Student: A tryptophan on one of the target's helices stands out among the mostly nonpolar residues of this site. What are the two proteins?

Tutor: The target is a polyketide cyclase, or possibly one domain of it: MAVLLKSRTLSVSINCDPGRVYEFVSKPENLPKWAKMFCRSIKKSNGKWIAETPQGPVKVRFTGKNNFGVLDHYVNPGPGVEVFVPMRVVPNASGSEVLFTLFQLAGVSDEKFAEDIGWVRQDLRTLKGIMELRKGA

The starting binder is a nanobody: QVQLVESGGGLVQPGGSLRLSCVASGFTVSSYWMNWFRQAPGKEREFVAGVLPGDGKTYYADSVKGRFTVSRDDAKNTVYLQMNSLKPEDTGVYYCKRWRLYGPEALWGQGTQVTVSS

Here is the predicted structure of the unmutated complex.
């Protein structure tokens, strides 16, 4: 039988142009500025991005620049193991909607998944605050 | 009181074997990514092997593939590292680590010393 993970797509509405939101989030150097519950700092080493996280260093592979607002990234805690983090910016009238999907990985309890949702929601609110302070930029 | 305690380290000759244990308290090992790291003197900690939550798929650093086997005993809440065909370059302190994608702090054990010398 096929096994599906539970998922939750979070969103935040941002009063800022989608192009500007995309440009900010698409730069790996900006990850620690908004994704504070995940990333303390990030650096490029030997062509790969290494994020310092509360869980230790991890490699992060970013989707290349694109015209679809896709901000997907992949977190690699070890060789041959990748965690998919789908993310996208779309227009919302004069502003933006940012989408972020979490999957409840095997073995993660409902309570721990709810904690993960809370942390990601906080990071999305941080992103909203940053972009709205930069309004007109 | 969440903790990890490693044991089973020691002095062994090249070509020998050791089995390390990592006993977890305060959480269920099958709910997390459980990894082994090691640290040689003067070097940074390096990944050795790990086991995924749930189905227990395993993954290994290239330097230990075919020689080391990680496993998990859910009834004993314990992760093992079977180390065969040990080499002097395997010498170091071996750490057990609990990993998850989000969370405030990494959980490491205190480590167990493995020394491979003639």
């Amino acid at each position: 039988m096929a096994v599906l993970l539970k998922s939750r797509t979070l969103s935040v509405s941002i009063n800022c142009d989608p192009g500007r939101v995309y440009e900010f989030v698409s730069k790996p150097e900006n990850l620690p500025k908004w994704a504070k519950m995940f990333c303390r700092s990030i650096k490029k080493s030997n062509g790969k991005w290494i994020a310092e996280t509360p869980q230790g260093p991890v490699k992060v592979r970013f989707t290349g620049k694109n015209n679809f607002g896709v901000l997907d990234h992949y977190v690699n805690p070890g060789p041959g193991v990748e965690v998919f983090v789908p993310m996208r910016v779309v227009p919302n009238a004069s502003g933006s909607e940012v989408l972020f999907t979490l999957f409840q990985l095997a073995g993660v309890s409902d309570e721990k998944f709810a904690e993960d949702i809370g942390w990601v929601r906080q990071d999305l609110r941080t992103l909203k605050g940053i972009m709205e302070l930069r309004k007109g930029a | 009181q969440v903790q990890l305690v490693e044991s089973g380290g020691g002095l062994v000759q090249p070509g020998g074997s050791l089995r390390l244990s990592c006993v977890a308290s305060g959480f269920t090992v099958s709910s997390y990514w459980m990894n082994w790291f090691r640290q040689a003197p003067g070097k940074e900690r390096e990944f050795v092997a790990g086991v995924l939550p749930g189905d227990g798929k395993t993954y290994y650093a290239d330097s230990v593939k075919g020689r080391f086997t990680v496993s998990r005993d859910d009834a004993k809440n314990t992760v093992y590292l079977q180390m065969n065909s040990l080499k002097p370059e395997d010498t170091g302190v071996y750490y057990c680590k609990r990993w998850r994608l989000y969370g405030p702090e990494a959980l490491w054990g205190q480590g167990t010393q493995v020394t491979v010398s003639s």

Numbering runs sequentially along each chain, with no antibody scheme. The structures and binding effects, however believable, are computed rather than measured.

Student: The first trial replaces the binder's Y with F at position 102, in CDR3. What happens?

Tutor: It is a large predicted loss. Y102 sits against the target's F38 and the helix bearing D116, V120 and that tryptophan, W119. With phenylalanine, the complex cannot be modelled reliably. Only a hydroxyl is removed, so it may matter, though the contacts show no hydrogen bond to explain why.

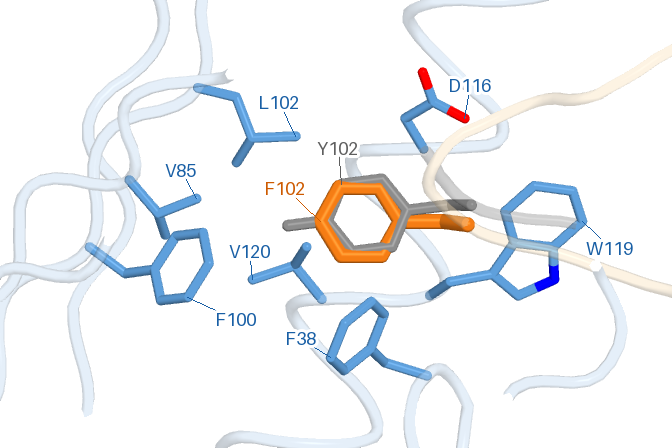
Y to F at position 102 near the target's F38, D116 and W119, with the old side chain gray, the new one orange and target residues blue. Each close-up shows one of several predicted models, with close polar atoms joined by dashes; a bond that most other predictions lack is treated as absent in the text.

Student: And W to F at position 99, also in CDR3?

Tutor: That underperforms in silico. W99 lies against the target's Q55, V58 and P77, whereas F99 yields no dependable binding arrangement. The smaller ring may cover too little of that patch.

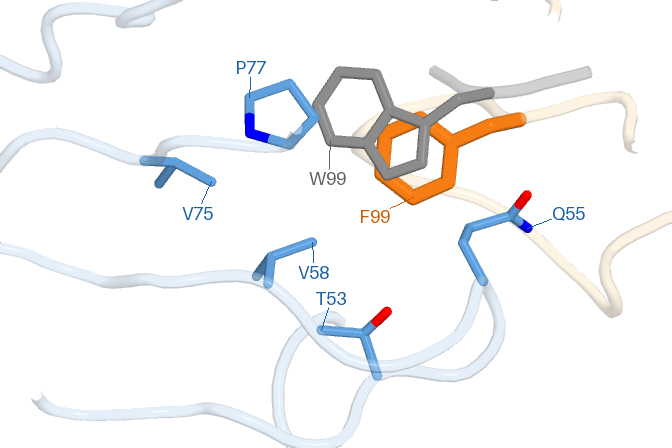
W to F at position 99, with the target's Q55, V58 and P77.

Student: What about W to F at position 33, in CDR1?

Tutor: Predicted binding is stronger, and this becomes the working design. F33 keeps the tryptophan's contacts with the target's P77, V83 and L105, while the binder's L52 takes over at V81. A smaller ring perhaps lets its neighbor settle against this nonpolar surface.

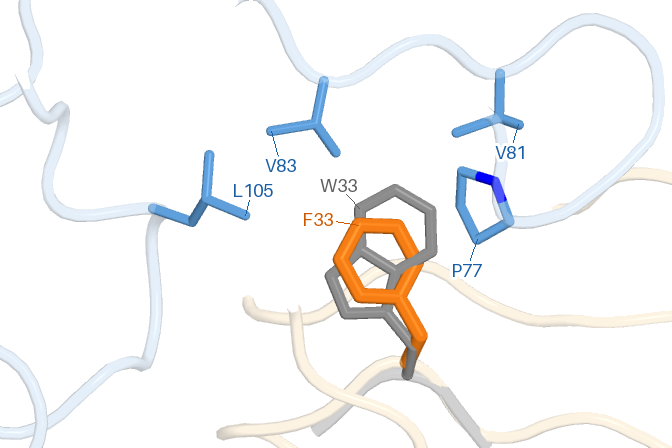
W to F at position 33, with the target's P77, V81, V83 and L105.

Student: With F33 in place, how does W to I at position 99 fare?

Tutor: It comes out behind in the prediction. Tryptophan here reaches the target's Q55, V58, V75 and P77, but isoleucine retains only Q55, and the binder's L101 loses V75. New CDR1 contacts appear, yet being hydrophobic seems insufficient without tryptophan's reach.

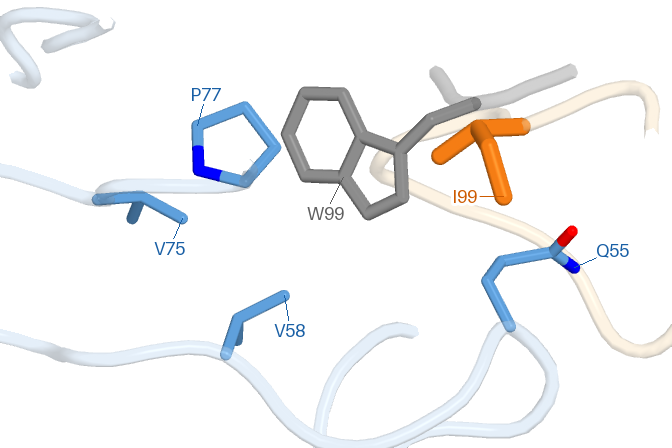
W to I at position 99, with the target's Q55, V58, V75 and P77.

Student: Over in CDR2, what does P to I at position 53 do?

Tutor: It is predicted to diminish binding. Isoleucine keeps proline's contact with the target's L105 and adds V108, and the binder's Y32 gains a hydrogen bond to K112. However, the binder's F33 loses L105 and W99 loses V75. Proline may hold the loop in a shape that suits the surrounding residues.

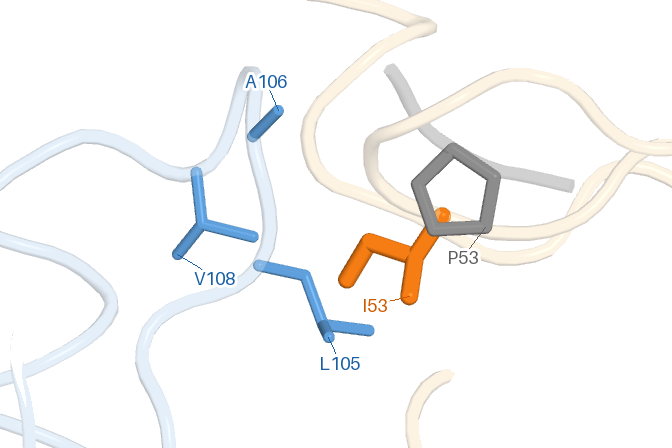
P to I at position 53, with the target's L105, A106 and V108.

Student: Suppose the replacement is Y to N at position 102.

Tutor: Predicted binding is weaker. Tyrosine's packing on the target's F38, D116, W119 and V120 gives way to an uncertain placement of the binder. Asparagine is polar but short, and presumably cannot stand in for the ring.

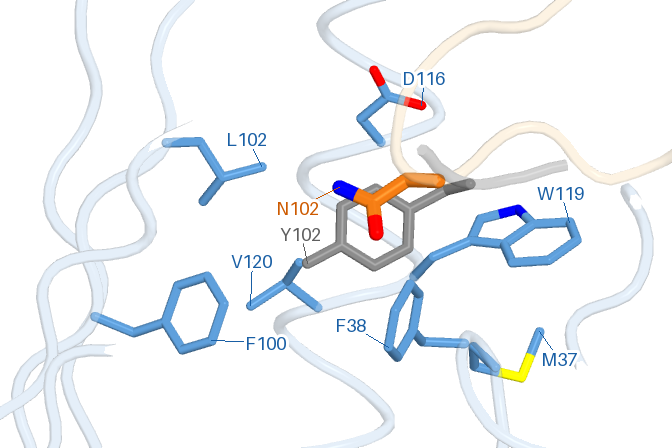
Y to N at position 102, with the target's F38, D116, W119 and V120.

Student: How about N to D at position 35, in CDR1?

Tutor: The prediction is essentially unchanged, and the working design keeps asparagine. N35 only grazes the target's P77, and aspartate has no consistent partner. Elsewhere, the binder's S31 shifts its hydrogen bond from G107 to S109, Y32 engages K112, and F33 loses V83 and L105. These shifts may roughly cancel.

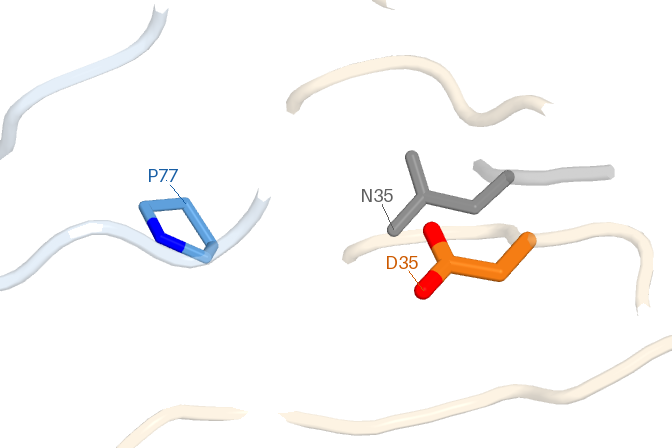
N to D at position 35, with the target's P77.

Student: What comes of W to T at position 99?

Tutor: A predicted loss. Like isoleucine, threonine touches the target's Q55 but gives up V58, V75 and P77. The binder's F33 also loses V83, and contacts gained by Y32, P53 and Y59 apparently do not compensate for the uncovered patch.

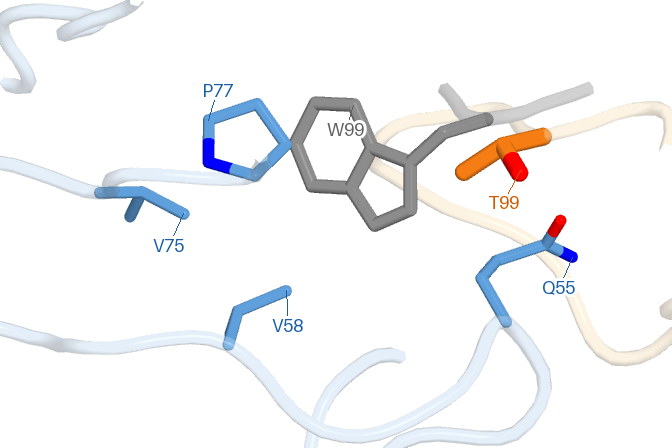
W to T at position 99, with the target's Q55, V58, V75 and P77.

Student: And G to S at position 103, in CDR3?

Tutor: This outperforms the working design in silico and is carried forward. Glycine merely brushes the target's P54, Q55 and W119, while serine rests against Q55. A small side chain may fill spare room and steady the loop, although no new hydrogen bond appears.

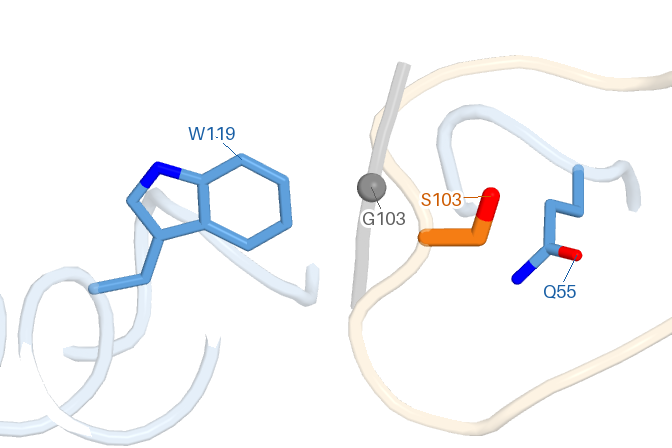
G to S at position 103, with the target's Q55 and W119.

Student: Now that the binder has S103, what about Y to V at position 102?

Tutor: It underperforms in silico. Tyrosine now contacts the target's L102, D116 and V120. Valine touches D116 and W119 instead, and the binder's L101 picks up V83. Valine seems too short to reach past the helix to the target's L102 on a strand.

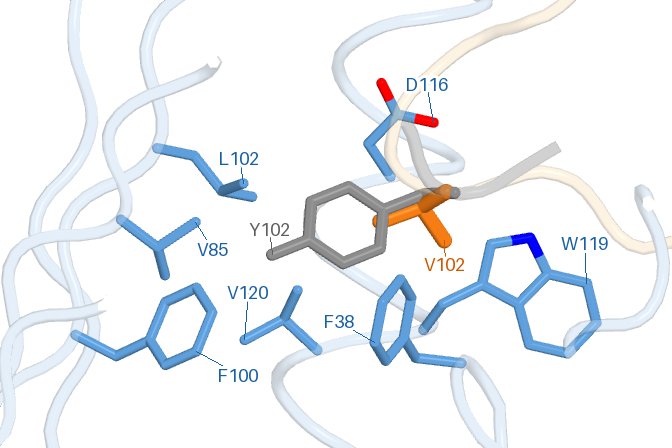
Y to V at position 102, with the target's L102, D116, W119 and V120.

Student: What does P to V at position 53 bring?

Tutor: Predicted binding is much weaker. Proline here just skims the target's A106. Valine packs against L105, and the binder's G54 and S103 gain backbone hydrogen bonds to A106 and Q55, respectively. These contacts do not explain the loss. As with isoleucine, giving up proline's backbone constraint is a possible cause.

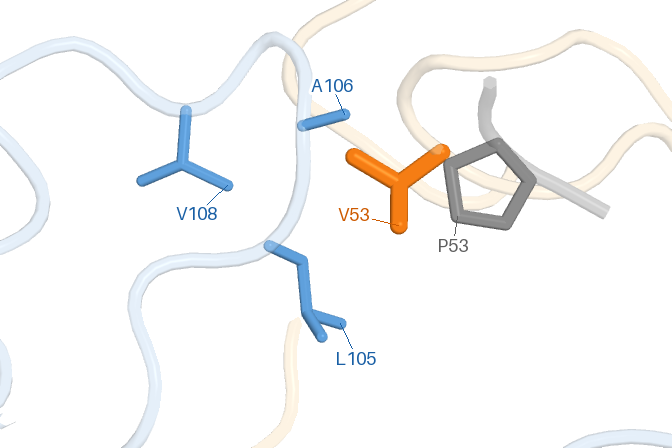
P to V at position 53, with the target's L105, A106 and V108.

Student: How does S to P at position 31, in CDR1, turn out?

Tutor: It is predicted to boost binding and joins the working design. S31 touches the target's G107 and hydrogen-bonds to its backbone. Proline lies against V108 instead, while the binder's S30 takes over the bond to G107. The likely benefit is a nonpolar contact gained with the polar link preserved.

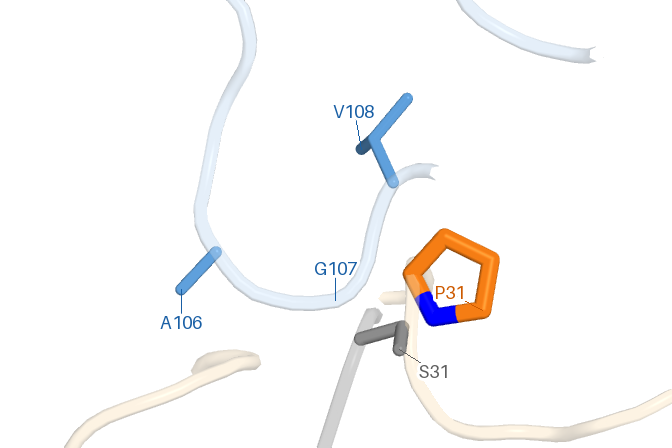
S to P at position 31, with the target's A106, G107 and V108.

Student: And R to V at position 100, in CDR3?

Tutor: It comes out far behind in the prediction. The binder's R100 forms a salt bridge with the target's D116, leans on K112 and makes a backbone hydrogen bond with Q55. Valine leaves no trustworthy model of the complex. It lacks both the length and the positive charge that probably anchor this loop to the helix.

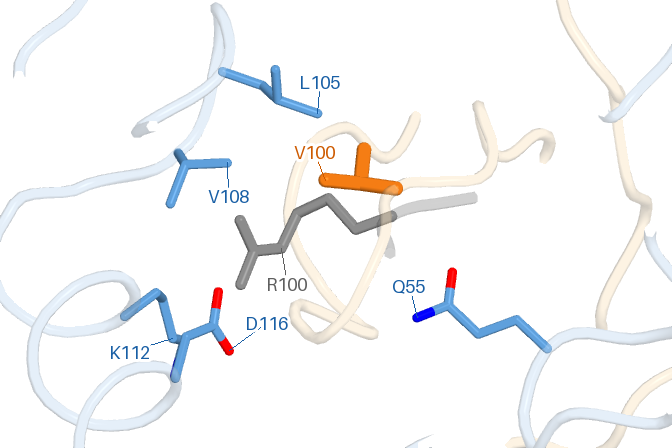
R to V at position 100, with the target's Q55, K112 and D116.

Student: What does W to F at position 99 do in the current working design?

Tutor: It is again a predicted loss. W99 now spans the target's Q55, V58, V75, P77 and V83. Phenylalanine misses V75 and V83, though the binder's F33 regains L105. Together with isoleucine and threonine, this suggests that the patch needs the breadth of tryptophan's fused rings.

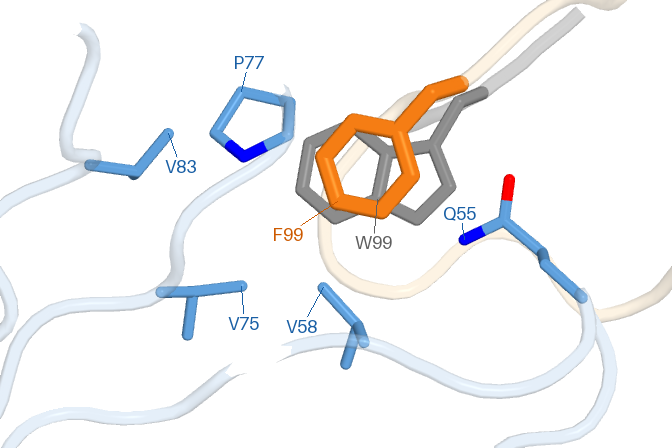
W to F at position 99, with the target's Q55, V58, V75, P77 and V83.

Student: What about G to E at position 54, in CDR2?

Tutor: Predicted binding is weaker, so glycine stays. It scarcely meets the target's A106, whereas glutamate presses against it. Alanine offers no partner for a negative charge, and the turn may need glycine's flexibility, but the contacts alone do not settle the cause.

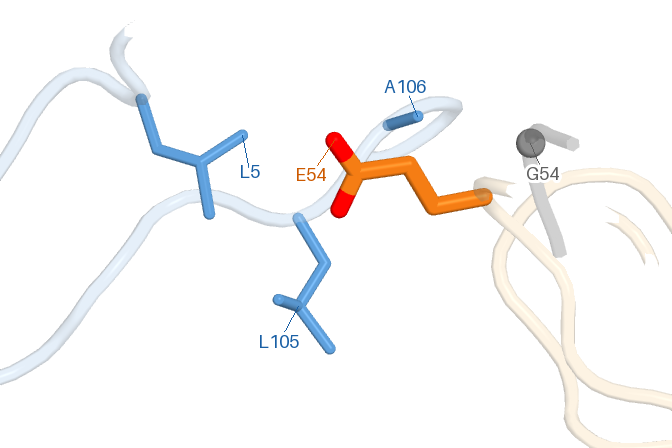
G to E at position 54, with the target's L5, L105 and A106.

Student: Which design is best overall?

Tutor: The one combining W to F at position 33, G to S at position 103 and S to P at position 31. It comes out far ahead of the start in the prediction, with moderate confidence in its modelled interface: QVQLVESGGGLVQPGGSLRLSCVASGFTVSPYFMNWFRQAPGKEREFVAGVLPGDGKTYYADSVKGRFTVSRDDAKNTVYLQMNSLKPEDTGVYYCKRWRLYSPEALWGQGTQVTVSS

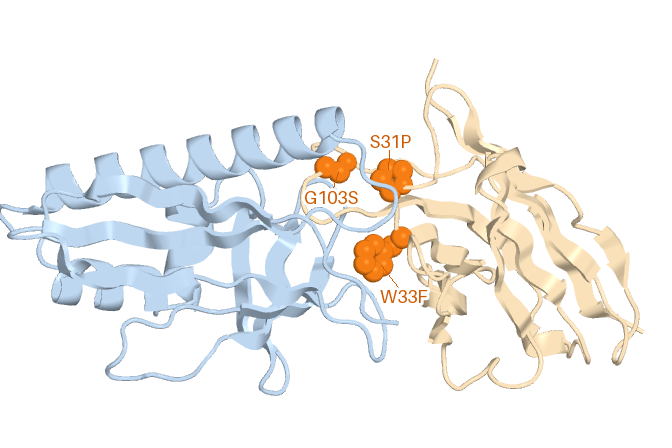
The final complex, with the target pale blue, the binder pale orange and side chains that differ from the start as orange spheres.

Student: So what does this target want from a binder?

Tutor: The predictions favor a CDR3 with tryptophan at 99 across the target's Q55 and the nonpolar patch around V58, V75 and P77, arginine at 100 paired with D116, and tyrosine at 102 against the helix and the target's L102. A small serine suits 103, beside Q55. The binder's L101 on F38, P104 on W119, and K97 and A106 along the P54 and Q55 backbone also contribute contacts, though none is varied here.

In CDR1, they favor phenylalanine at 33 against the target's P77, V81 and V83, and proline at 31 against V108, with the binder's S30 bonding to G107. They argue against smaller side chains at 99, 100 and 102, even the loss of tyrosine's hydroxyl, and against branched replacements for proline at 53 or glutamate at 54, where added contact accompanies weaker predicted binding.